# Editing an antibody Fv against a Syntrophoarchaeum protein

The target was a metanogen output domain-containing protein from Syntrophoarchaeum.

Target sequence (residues unprefixed): MERSRRFAREWRSIGLAKRMKWRQEKGDGMVSLITAKIVEAFGENGLDVLSAAYEEKGEEDGSKIAESLNIERADLHSAVSVIEALCIIFGIDSNFKEEGGRMTLKLDACPFEYILTLYRESLCIYYVQGLVHAINPCVKVKIVKKICEGGDHCLFQFTLSSDENASDRV

Starting Fv (heavy chain H:, light chain L:, each numbered sequentially): VH: QVQLQETGGGLVQPGASMKLSCKASGFLLRKYNMYWVRQRPGQGLEWVAWITKFGSVSDYNDKVKGRATITRDTSSNTAYLQMSSLTSEDTAVYYCARNDGLFLYWGQGTTVTVSS VL: DIVLTQTPLTLPVSPGQRATISCRASQSLLDSGRNFLQWYQQKPGQPPKLLVYWATNLQSGVPARFSGSGSGTDFTLTIHPVEPEDFATYFCQQSLLMRLTFGGGTKLEIK

This is the structural model for those sequences.
């Protein structure tokens, strides 16, 4: 009891920066562990469930941001602006460029605390897809460069596609 | 093949409720936003409601807001539209449509007739 | 909401002739070089069928005699030459706003 009270006082006296560093280093690894165990146990079926879960969360967050910002337009810039707003809200350094019907997002640090690379998959694309598909499901999302694969930044590309040429399987 | 089939139409009394179903086959409902669109006799098309892939958000035409509920059930690959307090202005053919920005696939429609 | 006004309401034409259908939007549908307007064909007892998307792009499987043109607030669907199977009702639709709206329709009739 005495040691527990002293330890709590010492943590209260530690500045915000040191507490935030401890959270970053010892942060919630629960999501990473659960992800790894599900993929280990169920393989591709597990990855499909996780992908859907990330996309569903992205849709939820994107829809709330769109509502808060009164986004009514379904164009590419409006859809991607949901991501820009998210980056501003959470203090994520980001660079957006628009060129010839394409938008790109550059991130110099991974905001997702790195997903395990058991299958070398970046599940963040499904979260990002959910964000923009809350506005326009015709937006195609591609990651062309990844920090988690050794890059110095992540680069996402966004375009509008009119053709749903690939048919769904039953 | 890709198909949407609406059911649940018919003759109803003013003030009654209805529940329309839209069963998808040949594709997974969870991959698409879904719309209900209606066409009153001799009139144009009017969206009624839409719901996102995962059901996180839904929205309604002002004419039905407060008395309509759109839902989806991914386990049965089916979307639903419930409406209450029906009036003669709700008499229409009701279509469900898979929305990927272009309405590439429409159902065949189900007719709802509200008459006294 | 964006209001779409179609003219004419009824368009009588003979097979082999040119049909021209107009759609006017209450605000510009142009954004970053793209017009968010679609054209649909509807035959009696059938659901609508997509013909043209983003004002000028012909949907796969639609005959080349259909074409879309226009930009901003004024759009045109042209059918040339009109074939017997083209007698139907045609609707424009905007997708610039998530709350989608449709034009009132133009009935193409045999003259």

Every structure and binding outcome here came from computation rather than experiment.

## 1. L:S95W

The verdict on L:S95W, in CDR-L3, was neutral for predicted binding. The serine had only grazed Ala74, whereas tryptophan packed against Asn136 and Cys138. Elsewhere, L:Arg34 gained a hydrogen bond to the Leu160 backbone and L:Tyr53 lost one to Ser162. Gains and losses may have cancelled, and the starting design remained the incumbent.

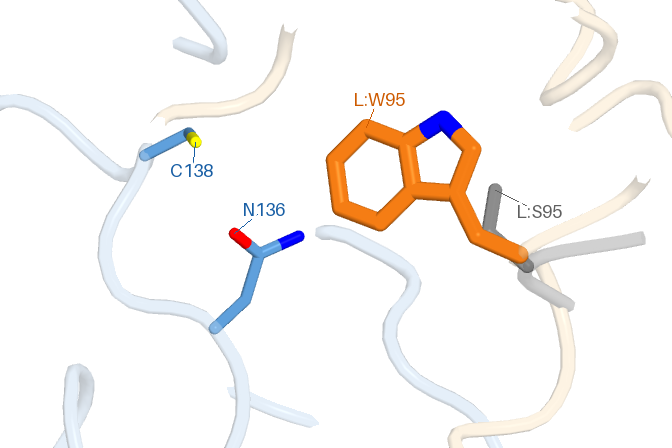
L:S95W near Asn136 and Cys138, with the old side chain gray, the new one orange and target residues blue. In every panel, a dashed line is a polar contact in that particular model; the text follows the consensus of the predictions, so the two can differ.

## 2. L:L96S

Introducing L:L96S gave much looser predicted binding, with no reliable pose, and the edit was dropped. This CDR-L3 leucine had lain against Arg73 while its backbone hydrogen-bonded to that of Ala74. Serine could make the same backbone bond, so the missing side-chain packing was the likelier problem.

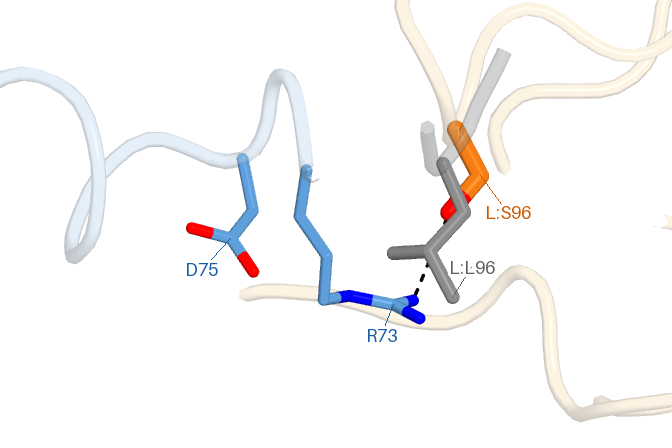
L:L96S beside Arg73 and Asp75.

## 3. H:F54I

The H:F54I variant was predicted to bind far more weakly than the incumbent and was discarded without a convincing pose. In CDR-H2, the phenylalanine had spread across Ala52, Glu55, Glu56 and Glu59 on a target helix. Isoleucine, though hydrophobic, probably could not replace a flat ring lying over the glutamates' aliphatic stems.

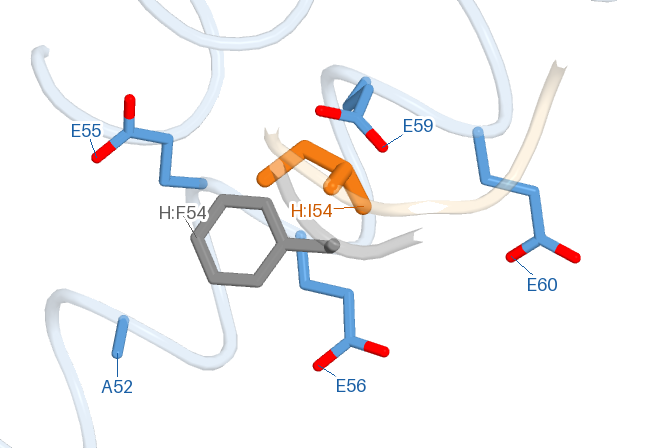
H:F54I laid onto the earlier design's pose, with Ala52, Glu55, Glu56, Glu59 and Glu60.

## 4. H:L102R

With H:L102R in CDR-H3, the binder outperformed the incumbent in predicted binding and replaced it. Leucine had packed only on Ser162. Arginine also reached Cys138 and Glu164 and hydrogen-bonded to the backbones of Ser162 and Asp163, while H:Asp100 gained a backbone bond to Cys138. A long, positive hydrogen-bond donor plausibly suited this acidic loop.

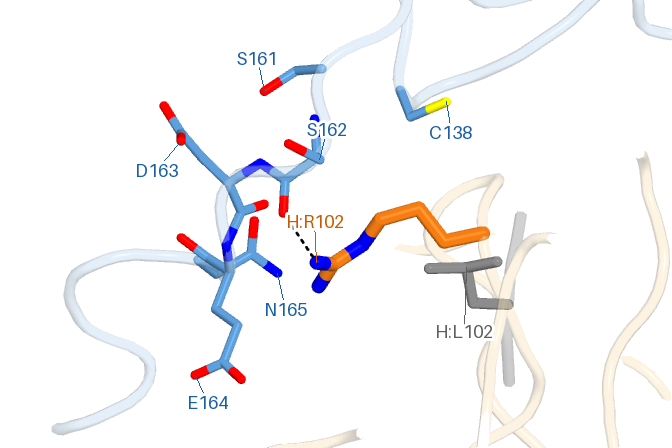
H:L102R with Cys138 and the stretch from Ser161 to Asn165.

## 5. H:N33H

H:N33H, in CDR-H1, proved stabilizing for predicted binding and was carried forward. Where asparagine had merely brushed Pro137, histidine packed on it and hydrogen-bonded to the His133 backbone. The imidazole apparently supplied both a flat face and a well-placed donor. H:Gly55 also picked up a backbone bond to Glu59.

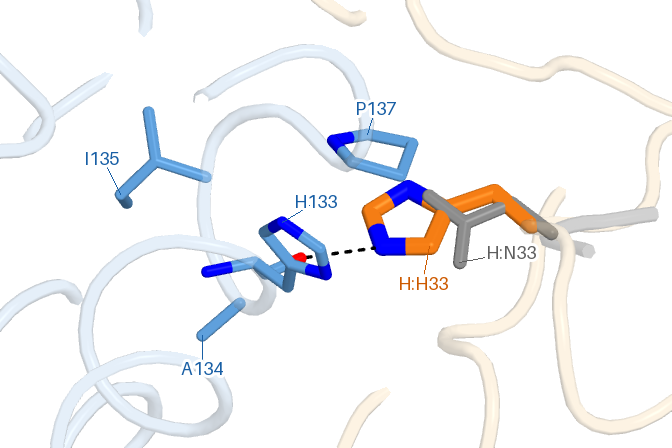
H:N33H with His133, Ala134, Ile135 and Pro137.

## 6. H:G101Y

Introducing H:G101Y loosened predicted binding drastically and left no dependable pose, so the incumbent stood. This CDR-H3 glycine had sat just within reach of Asn136, Pro137 and Cys138. Such light contact could look like room to fill, but there was probably no space for a ring.

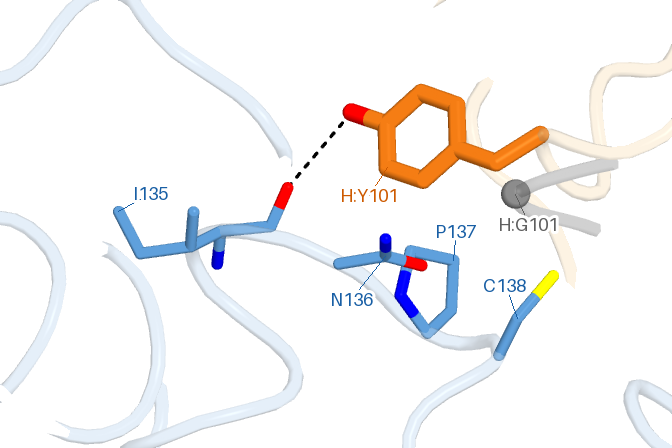
H:G101Y against Ile135, Asn136, Pro137 and Cys138.

## 7. H:G101A

The H:G101A variant showed far weaker predicted binding than the incumbent, again without a credible pose, and was set aside. Even a methyl group was not tolerated. Either the loop passed too close to Asn136, Pro137 and Cys138, or it needed a backbone conformation that only glycine adopts easily.

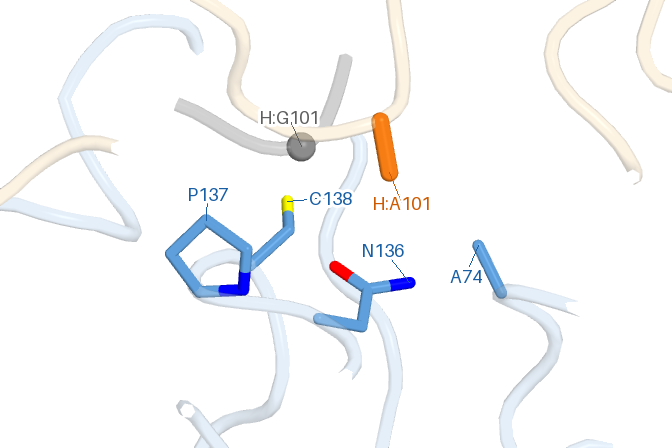
H:G101A near Ala74, Asn136, Pro137 and Cys138.

## 8. H:N99L

With H:N99L in place, the binder fell far below the incumbent in predicted binding, and the edit was rejected. No trustworthy pose emerged. The asparagine's faint contact with Pro137 did not explain so large a loss; its amide may have helped to shape CDR-H3.

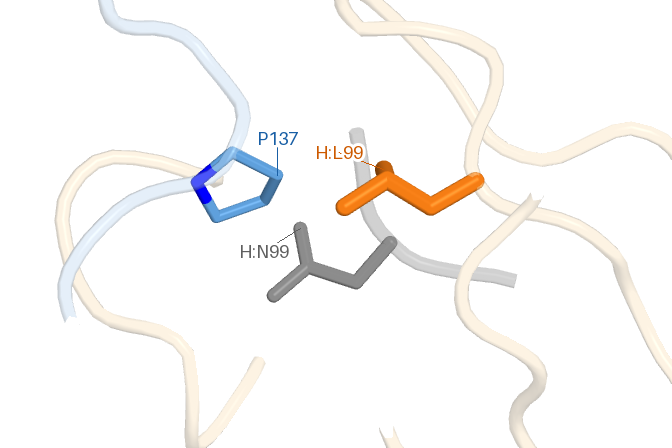
H:N99L beside Pro137.

## 9. H:T52S and H:V57I

Together, H:T52S and H:V57I in CDR-H2 were stabilizing for predicted binding, and both were kept. Serine preserved threonine's hydrogen bond and packing with Glu59. Isoleucine retained valine's contact with Ser63 and extended along the helix to Glu67. That extra reach was a plausible source of the gain, but neither edit was tested alone.

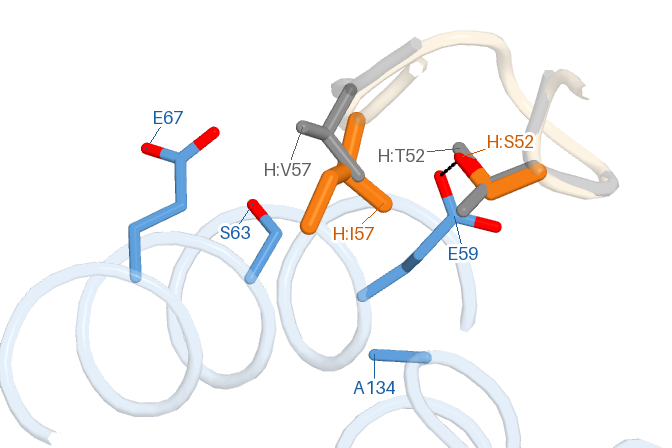
H:T52S and H:V57I with Glu59, Ser63, Glu67 and Ala134.

## 10. H:G101D and L:S32H

Introducing H:G101D with L:S32H produced much looser predicted binding and no reliable pose; neither was retained. In CDR-L1, the serine had hydrogen-bonded to Glu98, a bond the bulkier histidine might have disturbed. However, the earlier H:Gly101 replacements suggested that aspartate alone could account for the loss, leaving the histidine's effect unknown.

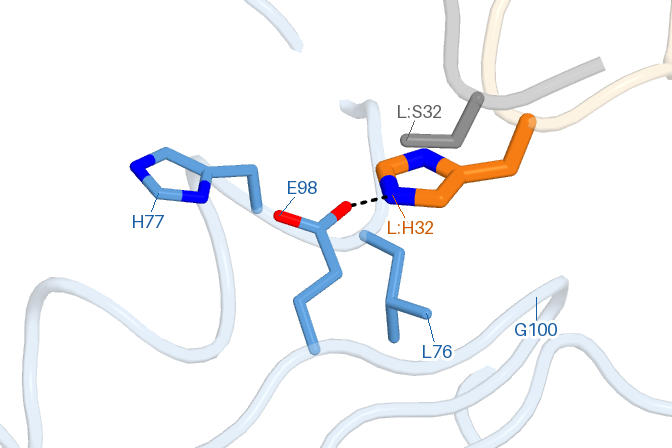
L:S32H with Leu76, His77, Glu98 and Gly100.

## 11. H:D100Y and L:L96Q

The variant carrying H:D100Y and L:L96Q was predicted to bind more weakly than the incumbent and was not adopted. Tyrosine removed a negative charge near Glu164 and packed on Ala74, Asn136 and Pro137, but the backbone bond to Cys138 disappeared. H:Arg102 and L:Trp54 also lost their packing on Cys138. Glutamine kept the Ala74 backbone bond without leucine's packing on Arg73. Either edit could have been responsible.

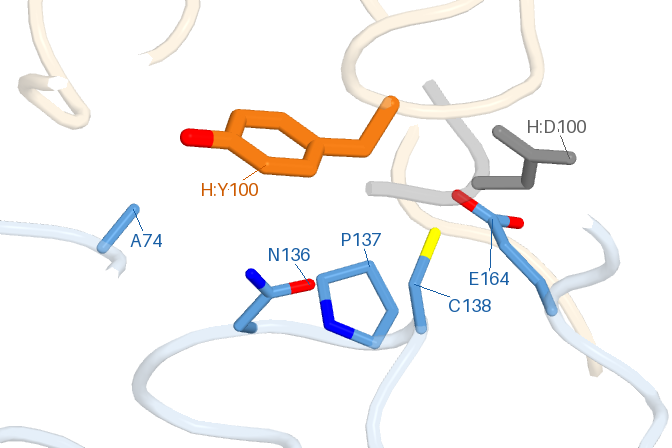
H:D100Y with Ala74, Asn136, Pro137, Cys138 and Glu164.

## 12. H:S52D

With H:S52D, the binder badly underperformed the incumbent in predicted binding, yielded no convincing pose and was discarded. Serine, like threonine before it, had offered a hydroxyl to Glu59. Aspartate presumably exchanged that donor for a repelling negative charge.

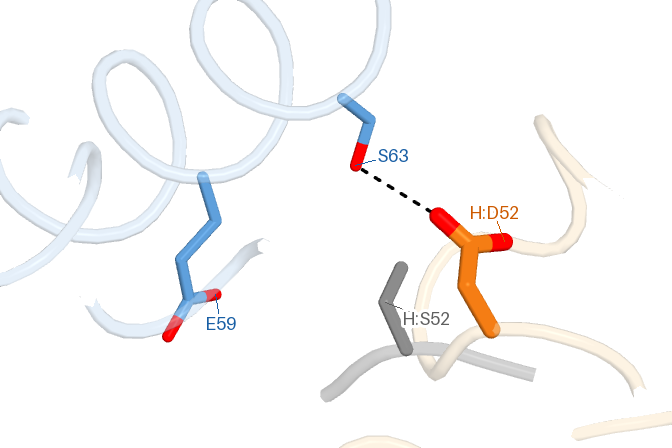
H:S52D beside Glu59 and Ser63.

## 13. H:F54K

H:F54K was strongly destabilizing for predicted binding, so phenylalanine stayed. Lysine formed a salt bridge with Glu56 and packed on Glu59 and Glu60, but gave up the ring's packing on Glu55 and Glu56. H:Ser52 lost its bond to Glu59, and H:His33 its contacts with His133 and Pro137. As with isoleucine, the ring seemed necessary to seat the binder, and complementary charge was no substitute.

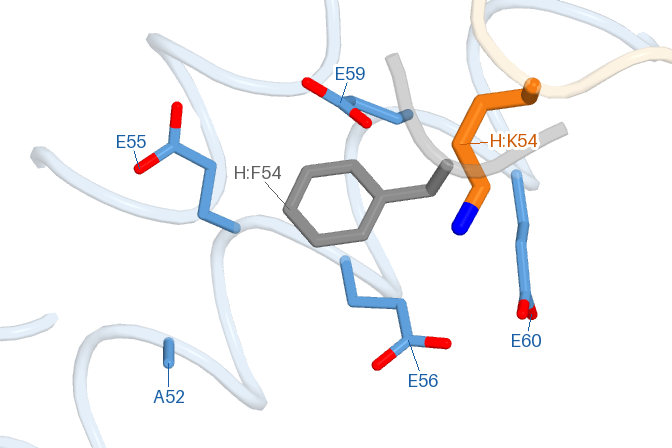
H:F54K with Ala52, Glu55, Glu56, Glu59 and Glu60.

## 14. H:F54Y and H:G55V

Introducing H:F54Y and H:G55V led to far looser predicted binding with no dependable pose, and both were dropped. Each original residue had hydrogen-bonded to Glu59 through its backbone. Tyrosine kept the ring but added a hydroxyl, while valine may have strained the turn that glycine allowed. Their effects could not be separated.

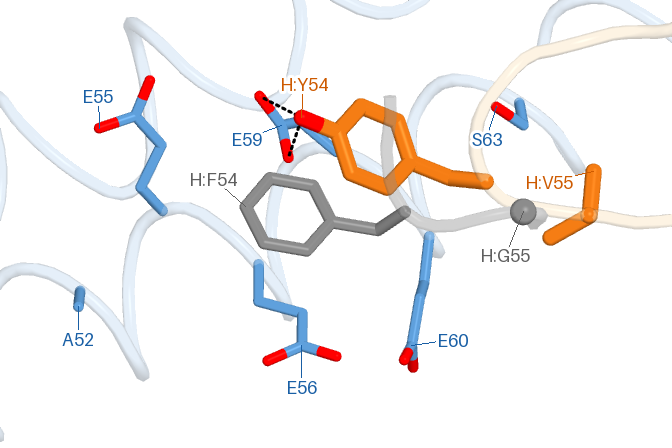
H:F54Y and H:G55V with Ala52, Glu55, Glu56, Glu59, Glu60 and Ser63.

## 15. H:S56K, L:D31S and L:R34E

The variant combining H:S56K, L:D31S and L:R34E showed stronger predicted binding and became the incumbent. In CDR-H2, lysine gave up serine's side-chain bond to Glu59, but salt-bridged to Glu56 and packed along Glu56, Glu59 and Glu60. In CDR-L1, L:Ser31 sacrificed a salt bridge to Arg73 while turning a like-charge approach to Asp75 into a hydrogen bond. L:Glu34 lost arginine's bond to the Leu160 backbone and scarcely reached that residue. Better charge matching was a reasonable explanation, though no single edit could be credited.

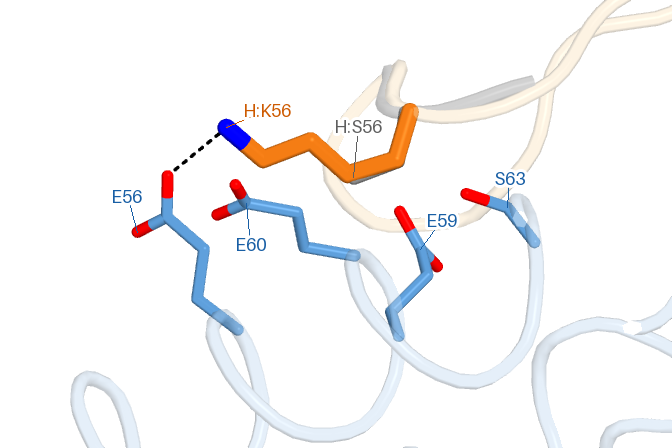
H:S56K with Glu56, Glu59, Glu60 and Ser63.

## 16. H:S52E, L:S60D and L:L97F

With H:S52E, L:S60D and L:L97F in place, the binder fell far short of the incumbent in predicted binding, and none was kept. Glutamate abandoned Glu59 for a hydrogen bond to Ser63, and H:His33 lost its hold on His133 and Pro137. In CDR-L2, L:Asp60 made no lasting contact where serine had skimmed Glu164. In CDR-L3, L:Phe97 packed on Glu72 and Arg73 as leucine had. The H:S52D result made the acid near Glu59 the leading suspect.

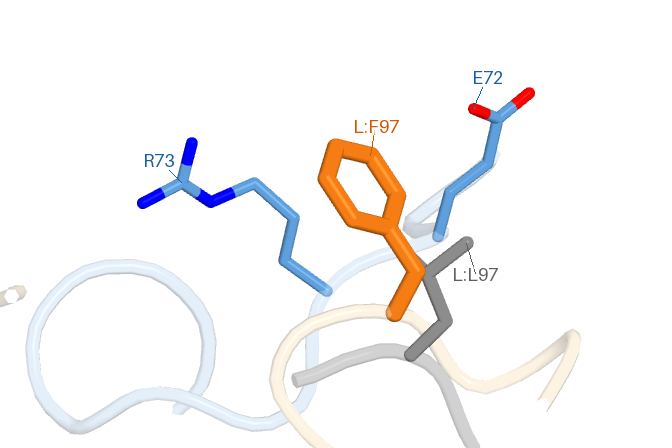
L:L97F against Glu72 and Arg73.

## 17. H:K56R and L:L96W

The pair H:K56R and L:L96W was strongly destabilizing for predicted binding, and the incumbent stood. Arginine kept the Glu56 salt bridge but lost lysine's packing on Glu56 and backbone bond to Ser63. Tryptophan preserved leucine's contacts with Arg73 and Ala74. These modest differences did not explain the size of the drop or identify the responsible edit.

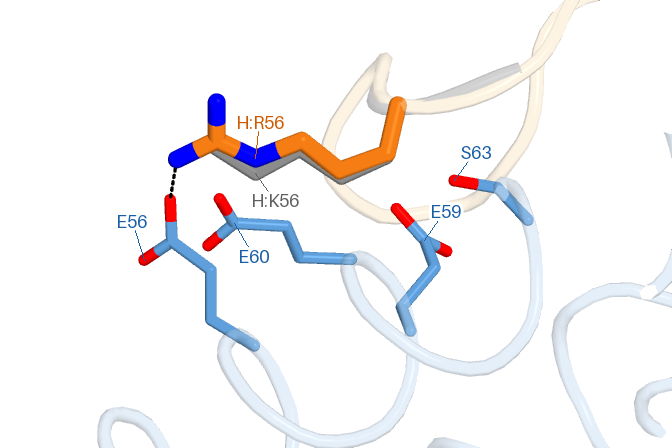
H:K56R with Glu56, Glu59, Glu60 and Ser63.

## What this target wants from a binder

The best design was variant 15, carrying H:N33H, H:T52S, H:S56K, H:V57I, H:L102R, L:D31S and L:R34E. Its predicted binding far exceeded that of the starting design, and its interface was modelled with confidence.

Final sequence: VH: QVQLQETGGGLVQPGASMKLSCKASGFLLRKYHMYWVRQRPGQGLEWVAWISKFGKISDYNDKVKGRATITRDTSSNTAYLQMSSLTSEDTAVYYCARNDGRFLYWGQGTTVTVSS VL: DIVLTQTPLTLPVSPGQRATISCRASQSLLSSGENFLQWYQQKPGQPPKLLVYWATNLQSGVPARFSGSGSGTDFTLTIHPVEPEDFATYFCQQSLLMRLTFGGGTKLEIK

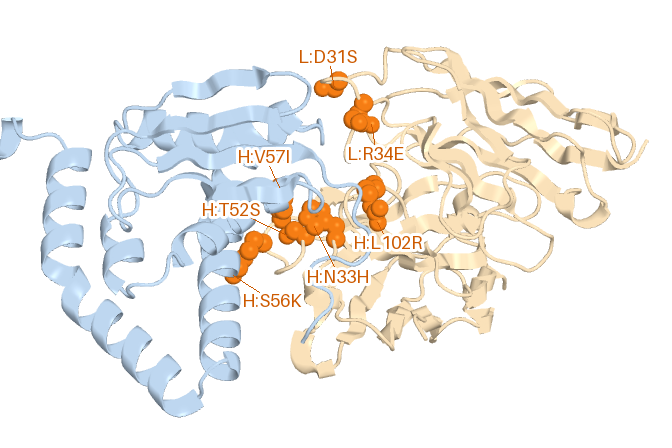
The final complex, with the target pale blue, the binder pale orange and side chains differing from the start as orange spheres.

On the acidic helix around Glu59, the predictions favored a small hydroxyl at H:52 and a phenylalanine ring at H:54, with lysines at H:53 and H:56 pairing with Glu55 and Glu56. H:Gly55 lent its backbone to Glu59, and H:Ile57 extended the packing. Around His133 to Cys138 and the Ser162 loop, they favored histidine at H:33, arginine at H:102, and an unchanged H:Asn99 and H:Gly101.

In the light chain, the preferred design laid hydrophobic L:Leu96, L:Leu97 and L:Met98 against the Glu72 to Ala74 loop, secured by backbone hydrogen bonds. Serines at L:31 and L:32 met Asp75 and Glu98, while aromatic L:Phe36 and L:Trp54 covered Leu160.

The predictions argued against acids at H:52, any side chain at H:101 and losing the ring at H:54. Every variant replacing L:Leu96 also fared worse, although only serine was tested alone. Positive charge was favored where it added to the packing, but not where it displaced the ring lying on the helix.